Target, a DinB family protein from Bacillaceae: MRTKDEILVQYASIDNILQSLLNLNDQIWFIPIQLDKWSTSEIVAHILFWDRFILERLLLLQSQKCLTKANINVDAFNRKSANYAKSGVVKDELIQQFKEARFNLIHFLEAFSEEDFSKIYMIQDKNQSLQDYMNAMVDHDNFHFNQITTFLIEKGHY

Starting design, a 91-residue minibinder: MRRRRASSEEAREAYRDLFEVATEIIASAARRGVADEEEIEREFSVENLERRFRERFGEARAERDFSYFSRSQLASLLDVAARAYYLLLNQ

The two are predicted to dock like this:
């Protein structure tokens, strides 16, 4: 179980991968990492959309002092992010959007007290703390960046 | 105005207070039942965020702290806050 500070350090540890992605040619950026899998562009958009979603939920928590169930169709949400990656958005712009979303999320999380971070809320139909929820989100983040780095290593770009 | 670099503690204070104002914009709009799209856009504007920050923390704090915030970062935050408010309206 990561502490709040460990979560923030992990989430901030993206500079090397983002620099590699900025240097990546567009062909590699857009091709699927494997047959019937997302491209690097779609994975980055996926993480971006989920970072924004997390911040939305945190803003609601702080403004309303409680969380209600999110009415979200996960498959439709994931299709929307993947489609955004293919919408003509320029790579450098998508990466900049991700940097800004991650910066705001990290700084918002930093502002939570340790007490509030450990407090139990109804998050995604489960009674859990922000610490528990964010630990799962860091695992999700690690999974996707590992997909990207593995692919880039195979293509000789990492 | 010359741009100043925040200390680590000063930057934390600025961002904490910025996010507090952003959450109050959501709470205030909810209490007032703001539903008109143009009014929501005005509520979640950088201009309104700065105005409320200034009202709450004073001119000196606003001048200091807003020199550290990029406009694109503020716009990104407010876009997410507006989306959160639309989710609240649809409950």
């Amino acid at each position: 179980m990561r502490t709040k500070d460990e979560i923030l350090v992990q989430y901030a540890s993206i500079d090397n991968i983002l620099q590699s992605l900025l240097n990546l040619n567009d062909q590699i950026w857009f091709i699927p990492i494997q047959l019937d899998k997302w491209s690097t562009s779609e994975i980055v958009a996926h993480i971006l959309f989920w970072d924004r979603f997390i911040l939305e939920r945190l803003l609601l928590l702080q403004s309303q002092k409680c969380l209600t169930k999110a009415n979200i169709n996960v498959d439709a949400f994931n299709r929307k992010s993947a489609n955004y990656a293919k919408s003509g958005v320029v790579k450098d712009e998508l990466i900049q959007q991700f940097k800004e979303a991650r910066f705001n999320l990290i700084h918002f999380l930093e502002a939570f007290s340790e007490e509030d971070f450990s407090k139990i809320y109804m998050i995604q139909d489960k009674n859990q703390s922000l610490q528990d929820y964010m630990n799962a989100m860091v695992d999700h983040d690690n999974f996707h960046f590992n997909q990207i780095t593995t692919f880039l290593i195979e293509k000789g770009h990492y | 105005m010359r741009r100043r670099r925040a200390s680590s503690e000063e930057a934390r204070e600025a961002y904490r207070d910025l996010f507090e104002v952003a959450t109050e914009i959501i709470a205030s709009a909810a209490r007032r039942g703001v539903a008109d799209e143009e009014e929501i856009e005005r509520e979640f504007s950088v201009e309104n965020l700065e105005r409320r920050f200034r009202e709450r923390f004073g001119e000196a704090r606003a001048e200091r702290d807003f020199s550290y915030f990029s406009r694109s970062q503020l716009a990104s935050l407010l876009d997410v806050a507006a989306r959160a408010y639309y989710l609240l309206l649809n409950q």

The site is a mostly helical face of the target, with a hydrophobic patch of Leu55, Leu59, Leu60, Phe103 and Phe108 set among polar and charged residues. The binder's helix 1 runs from target Glu110 and His107 toward Ser63. Its helix 5 runs from target Glu100 and Asn104 past Glu56 to Gln64. All structures and binding effects described here are computed, not measured.

## Mutant 1: position 26

With p.Ile26Gln, the modelled interaction gets much weaker. Ile26, on binder helix 1, rests against target Leu59 and Ser63, whereas glutamine hardly reaches either. A polar amide is probably a poor substitute for a branched hydrocarbon beside the leucine. The starting design remains the running best.

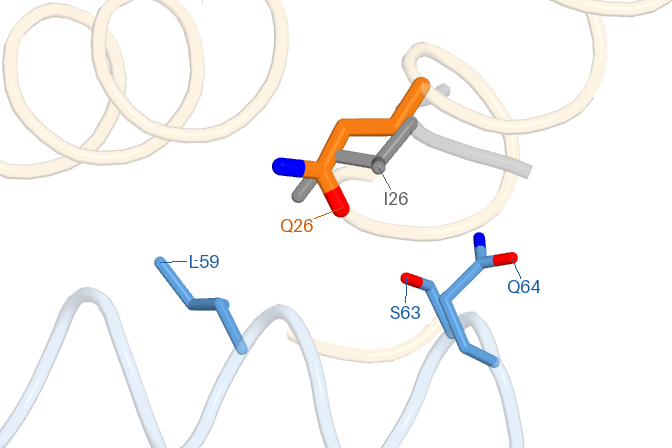
The p.Ile26Gln mutation near target Leu59, Ser63 and Gln64, with the old side chain gray, the new one orange and target residues blue. Each close-up shows one of several predicted models, with close polar atoms joined by dashes; the text follows the consensus of the predictions, so the two can differ.

## Mutant 2: position 88

The mutation p.Leu88Met weakens the modelled interaction. On binder helix 5, Leu88 touches target Leu60 and Gln64, but methionine keeps only Gln64. Both side chains are hydrophobic, so leucine's branched shape may be what secures the contact with Leu60. Leu88 stays.

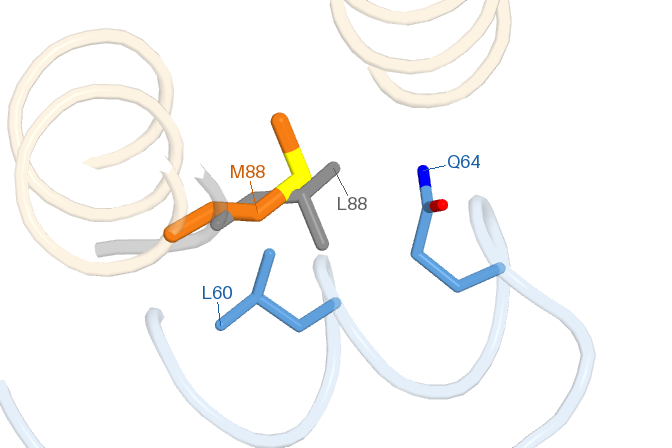
Binder p.Leu88Met beside target Leu60 and Gln64.

## Mutant 3: position 19

A much weaker modelled interaction follows from p.Phe19Trp. Phe19, on binder helix 1, lies against target Asn104, His107 and Phe108. Tryptophan gives up His107 and reaches Leu55 and Leu59.

On helix 5, binder Ala84 gains target Leu59, but Gln73 loses its backbone hydrogen bond to target Asn104 and Val80 loses target Arg52. The larger ring seems to disturb how both helices sit, and it is dropped.

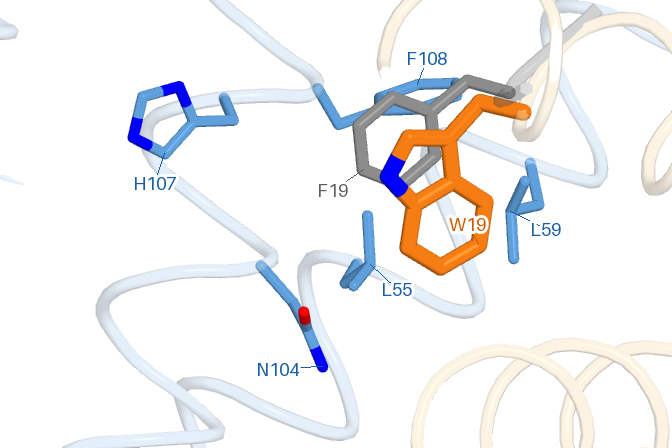
Binder p.Phe19Trp among target Leu55, Leu59, Asn104, His107 and Phe108.

## Mutant 4: position 23

Under p.Thr23Gln, the modelled interaction is about the same. Thr23, on binder helix 1, contacts target Leu59, Gln62, Ser63 and Phe108. Glutamine keeps Phe108 and hydrogen-bonds to the Leu59 backbone, while binder Gln91 gains a bond to target Gln64. However, binder Ile26, Val80 and Leu88 each lose a contact, so gains and losses may cancel. The running best is unchanged.

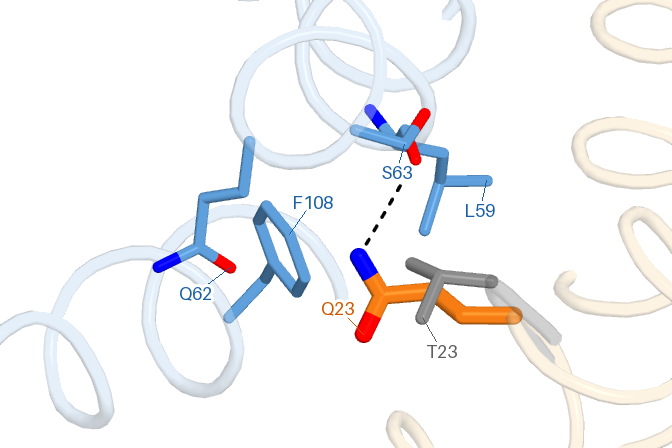
Binder p.Thr23Gln with target Leu59, Gln62, Ser63 and Phe108.

## Mutant 5: position 80

The modelled interaction gets weaker with p.Val80Ile. From binder helix 5, Val80 nestles among target Arg52, Leu55, Glu56 and Leu59. Isoleucine loses Leu59, and the backbone hydrogen bond between binder Gln73 and target Asn104 disappears too. One extra carbon may be enough to nudge the helix out of a close fit. Valine is kept.

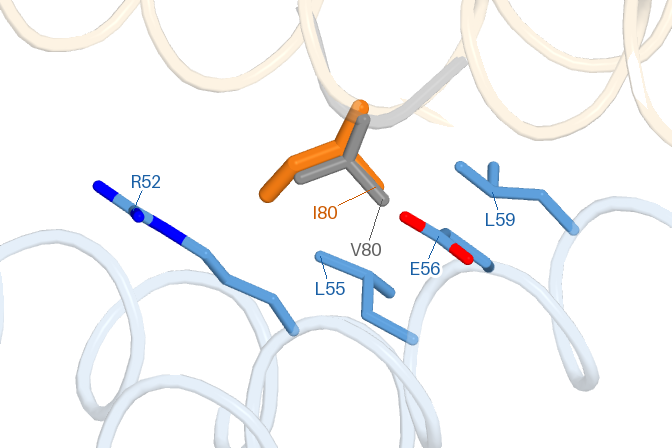
Binder p.Val80Ile against target Arg52, Leu55, Glu56 and Leu59.

## Mutant 6: position 73

The mutation p.Gln73Ile strengthens the modelled interaction. Gln73, on binder helix 5, touches target Phe103 and makes a backbone hydrogen bond with Asn104. Isoleucine preserves both and adds contact with Glu100. A nonpolar side chain plausibly suits the phenyl ring and the glutamate's carbon stem better than an amide does. This mutant becomes the running best.

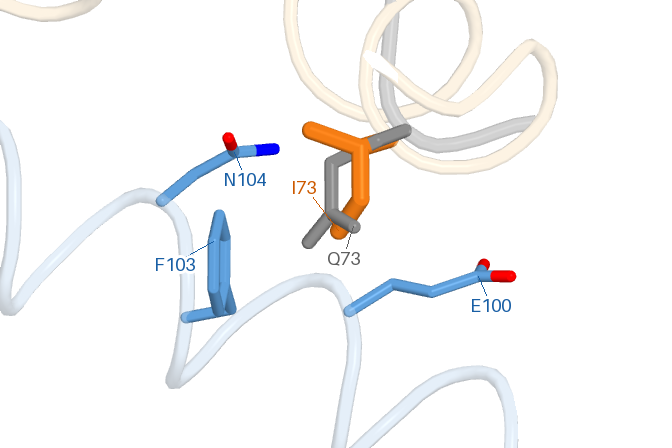
Binder p.Gln73Ile next to target Glu100, Phe103 and Asn104.

## Mutant 7: position 72

Little changes in the modelled interaction with p.Ser72His. Ser72, on binder helix 5, hydrogen-bonds to target Glu100, while histidine simply leans on that residue. Either the ring's contact compensates or the bond contributes little. Serine remains.

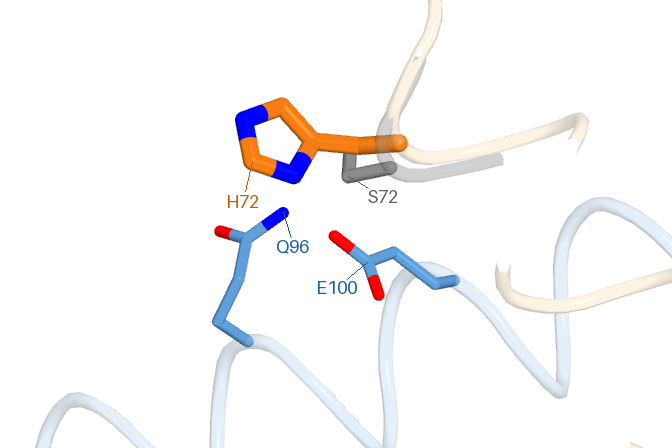
Binder p.Ser72His near target Gln96 and Glu100.

## Mutant 8: position 27

The mutation p.Ala27Thr leaves the modelled interaction roughly level. Ala27, on binder helix 1, touches target Ser63, and threonine hydrogen-bonds to both its side chain and its backbone. Meanwhile binder Thr23 loses target Phe108, and Ile26 and Val80 both lose target Leu59. The new bonds appear to be paid for in hydrophobic packing, and the mutation is not carried forward.

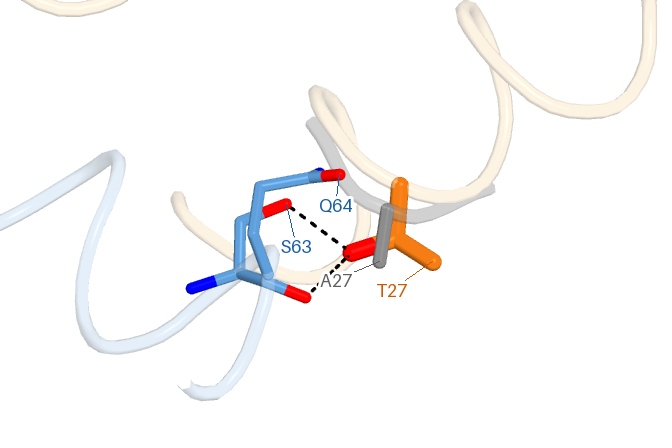
Binder p.Ala27Thr beside target Ser63 and Gln64.

## Mutant 9: position 91

With p.Gln91Ser, the modelled interaction holds about steady. Gln91, the binder's last residue, hydrogen-bonds to Thr68 in a target loop, whereas the shorter serine makes no lasting contact. A bond from a presumably mobile chain end seems to be worth little. The running best keeps Gln91.

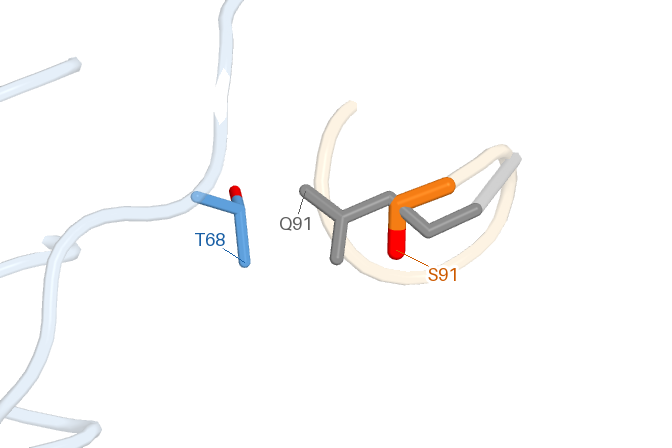
Binder p.Gln91Ser and target Thr68.

## Mutant 10: position 23

The modelled interaction gets stronger with p.Thr23Ala. Alanine gives up threonine's contacts with target Leu59 and Phe108 but keeps Gln62 and Ser63. Binder residues 23 and 27 both gain backbone hydrogen bonds with target Ser63, although Ile26 loses target Leu59 and Leu87 loses target Glu56.

The small side chain probably lets helix 1 settle closer to Ser63, which neither threonine nor glutamine seems to allow. Ala23 joins Ile73 in the running best.

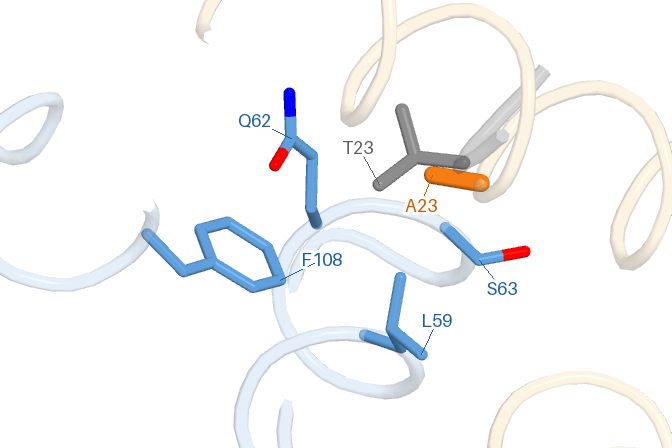
Binder p.Thr23Ala with target Leu59, Gln62, Ser63 and Phe108.

## Mutant 11: position 27

The mutation p.Ala27Ile makes the modelled interaction much weaker. Isoleucine touches target Ser63, but the backbone hydrogen bonds from both binder positions 23 and 27 to that serine vanish. Binder Leu88 also loses target Gln64.

The added bulk likely holds the helix away. Threonine, tolerated earlier alongside Thr23, is smaller and has a hydroxyl to offer in return. Ala27 stays.

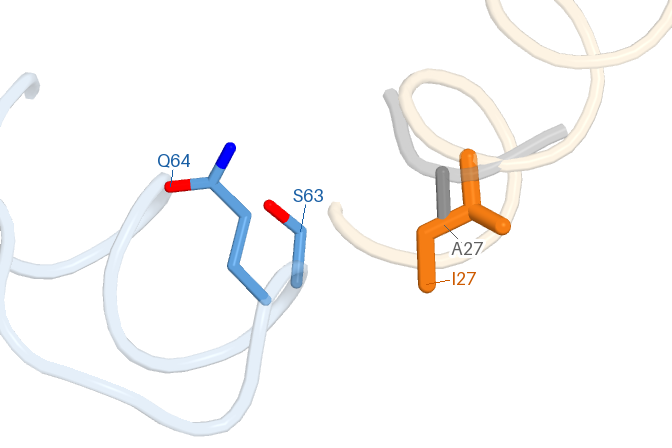
Binder p.Ala27Ile beside target Ser63 and Gln64.

## Mutant 12: position 83

No real shift in the modelled interaction comes from p.Arg83Gln. In the running best, Arg83 on binder helix 5 touches target Glu56 but sits near the like-charged Arg52. Glutamine removes that pairing and only grazes Glu56, which binder Leu87 now contacts. Relief from repulsion may offset the lost contact. Arginine is retained.

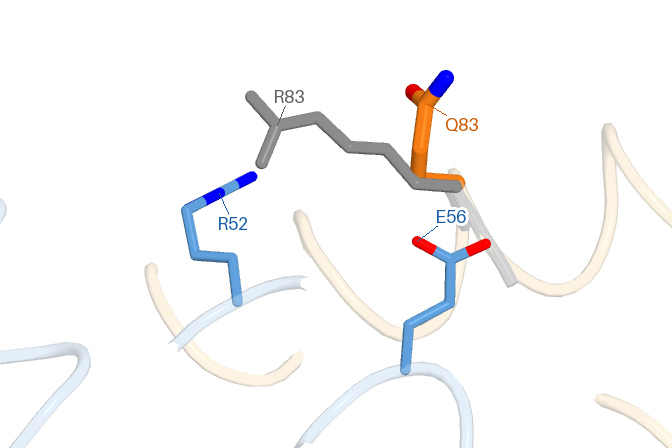
Binder p.Arg83Gln near target Arg52 and Glu56.

## Mutant 13: position 87

With p.Leu87Lys, the modelled interaction grows stronger. Leu87, on binder helix 5, scarcely meets target Glu56, while lysine lies against it and forms a salt bridge. A long, positive side chain suits this acidic neighbour, and unlike Arg83 it shows no close approach to target Arg52. Lys87 enters the running best.

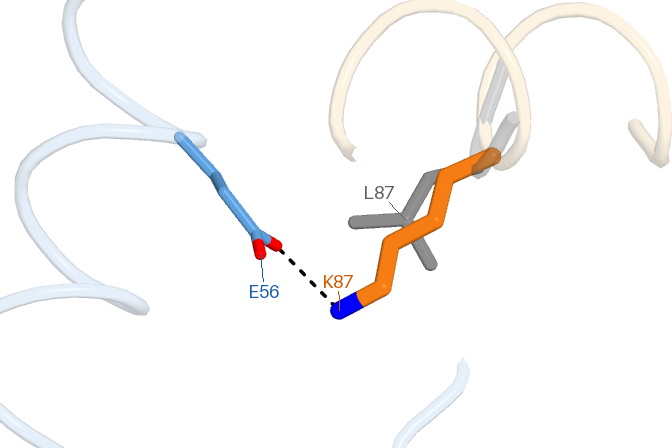
Binder p.Leu87Lys and target Glu56.

## Mutant 14: position 76

A weaker modelled interaction results from p.Ser76His. Ser76, on binder helix 5, only brushes target Glu100, Ala101 and Asn104. Histidine presses on all three and hydrogen-bonds to Asn104, while binder Val80 loses target Arg52. The added contacts do not explain the decline, though the ring may wedge the helix outward. Serine is kept.

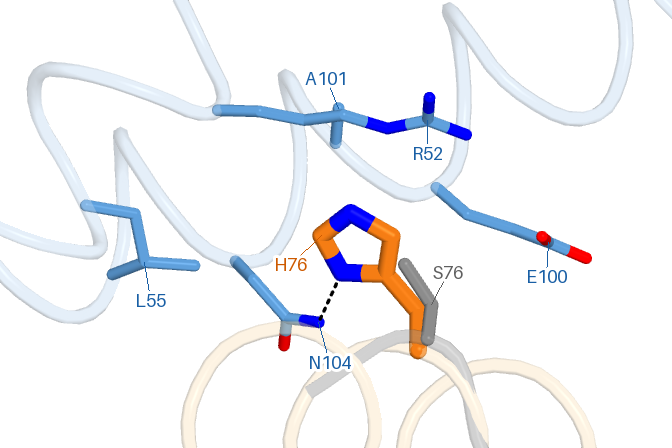
Binder p.Ser76His among target Arg52, Leu55, Glu100, Ala101 and Asn104.

## Mutant 15: position 81

The modelled interaction gets far weaker with p.Ala81Arg. Ala81, on binder helix 5, makes only faint contact with target Leu59. With arginine, the binder cannot be placed reliably, so its new contacts are unknown. A long, charged side chain probably has no room beside the hydrophobic patch. Alanine stays.

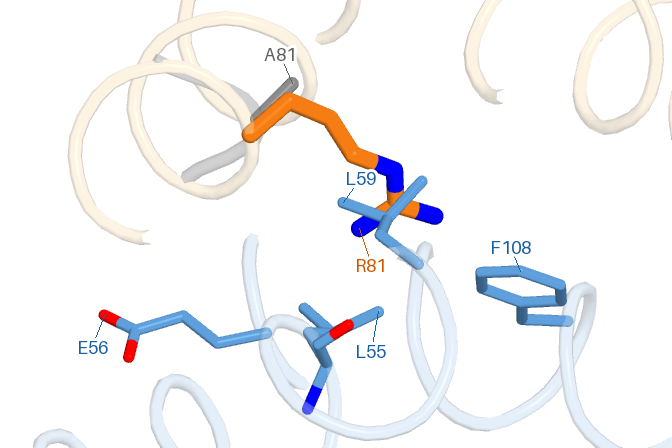
The p.Ala81Arg mutant laid onto the earlier design's pose, with target Leu55, Glu56, Leu59 and Phe108.

## Mutant 16: position 19

The mutation p.Phe19Gln weakens the modelled interaction. Glutamine keeps target Phe108 and hydrogen-bonds to Gln62, but loses phenylalanine's contacts with Asn104 and His107. Tryptophan also lost His107, which suggests that this spot favors a ring of phenylalanine's size. The mutation is not adopted.

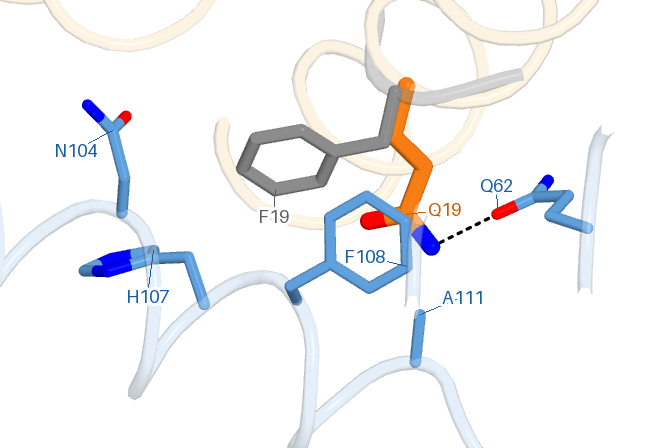
Binder p.Phe19Gln with target Gln62, Asn104, His107, Phe108 and Ala111.

## The resulting design

The best design overall is p.Thr23Ala/p.Gln73Ile/p.Leu87Lys. Its modelled interaction is much stronger than the starting design's, and its interface is predicted with confidence.

Final sequence: MRRRRASSEEAREAYRDLFEVAAEIIASAARRGVADEEEIEREFSVENLERRFRERFGEARAERDFSYFSRSILASLLDVAARAYYKLLNQ

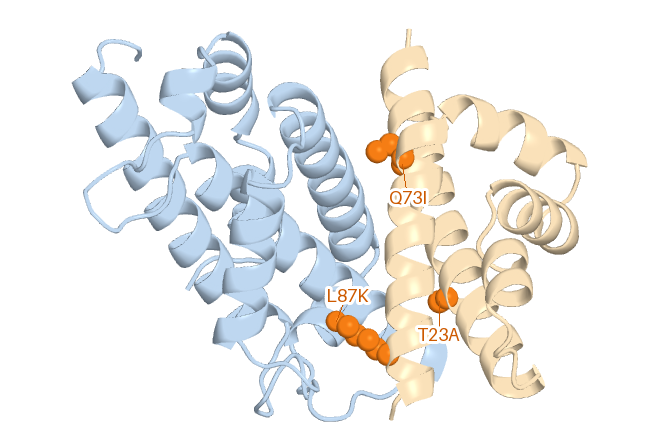
The whole final complex, with the target pale blue, the binder pale orange and the side chains that differ from the start as orange spheres.

## What the target wants

The predictions favor closely fitted hydrophobic side chains on both binder helices. Phe19 covers target Asn104, His107 and Phe108, Ile26 lies by Ser63, and Ile73 meets Glu100 and Phe103. Val80 fits among target Arg52, Leu55, Glu56 and Leu59, and Leu88 reaches Leu60.

They also favor alanine at binder positions 23 and 27, where backbone hydrogen bonds form with target Ser63, and lysine at 87 opposite target Glu56. Positions 72, 83 and 91 each tolerate the one substitution tried. Binder Arg12, Tyr15, Arg16, Leu77 and Ala84 also contact the target but are untested.

The changes predicted to hurt are extra bulk at 19, 76, 80 and 81, isoleucine at 27, glutamine at 19 or 26, and methionine at 88. In these models, a new side-chain hydrogen bond brings no gain when existing packing is lost along with it.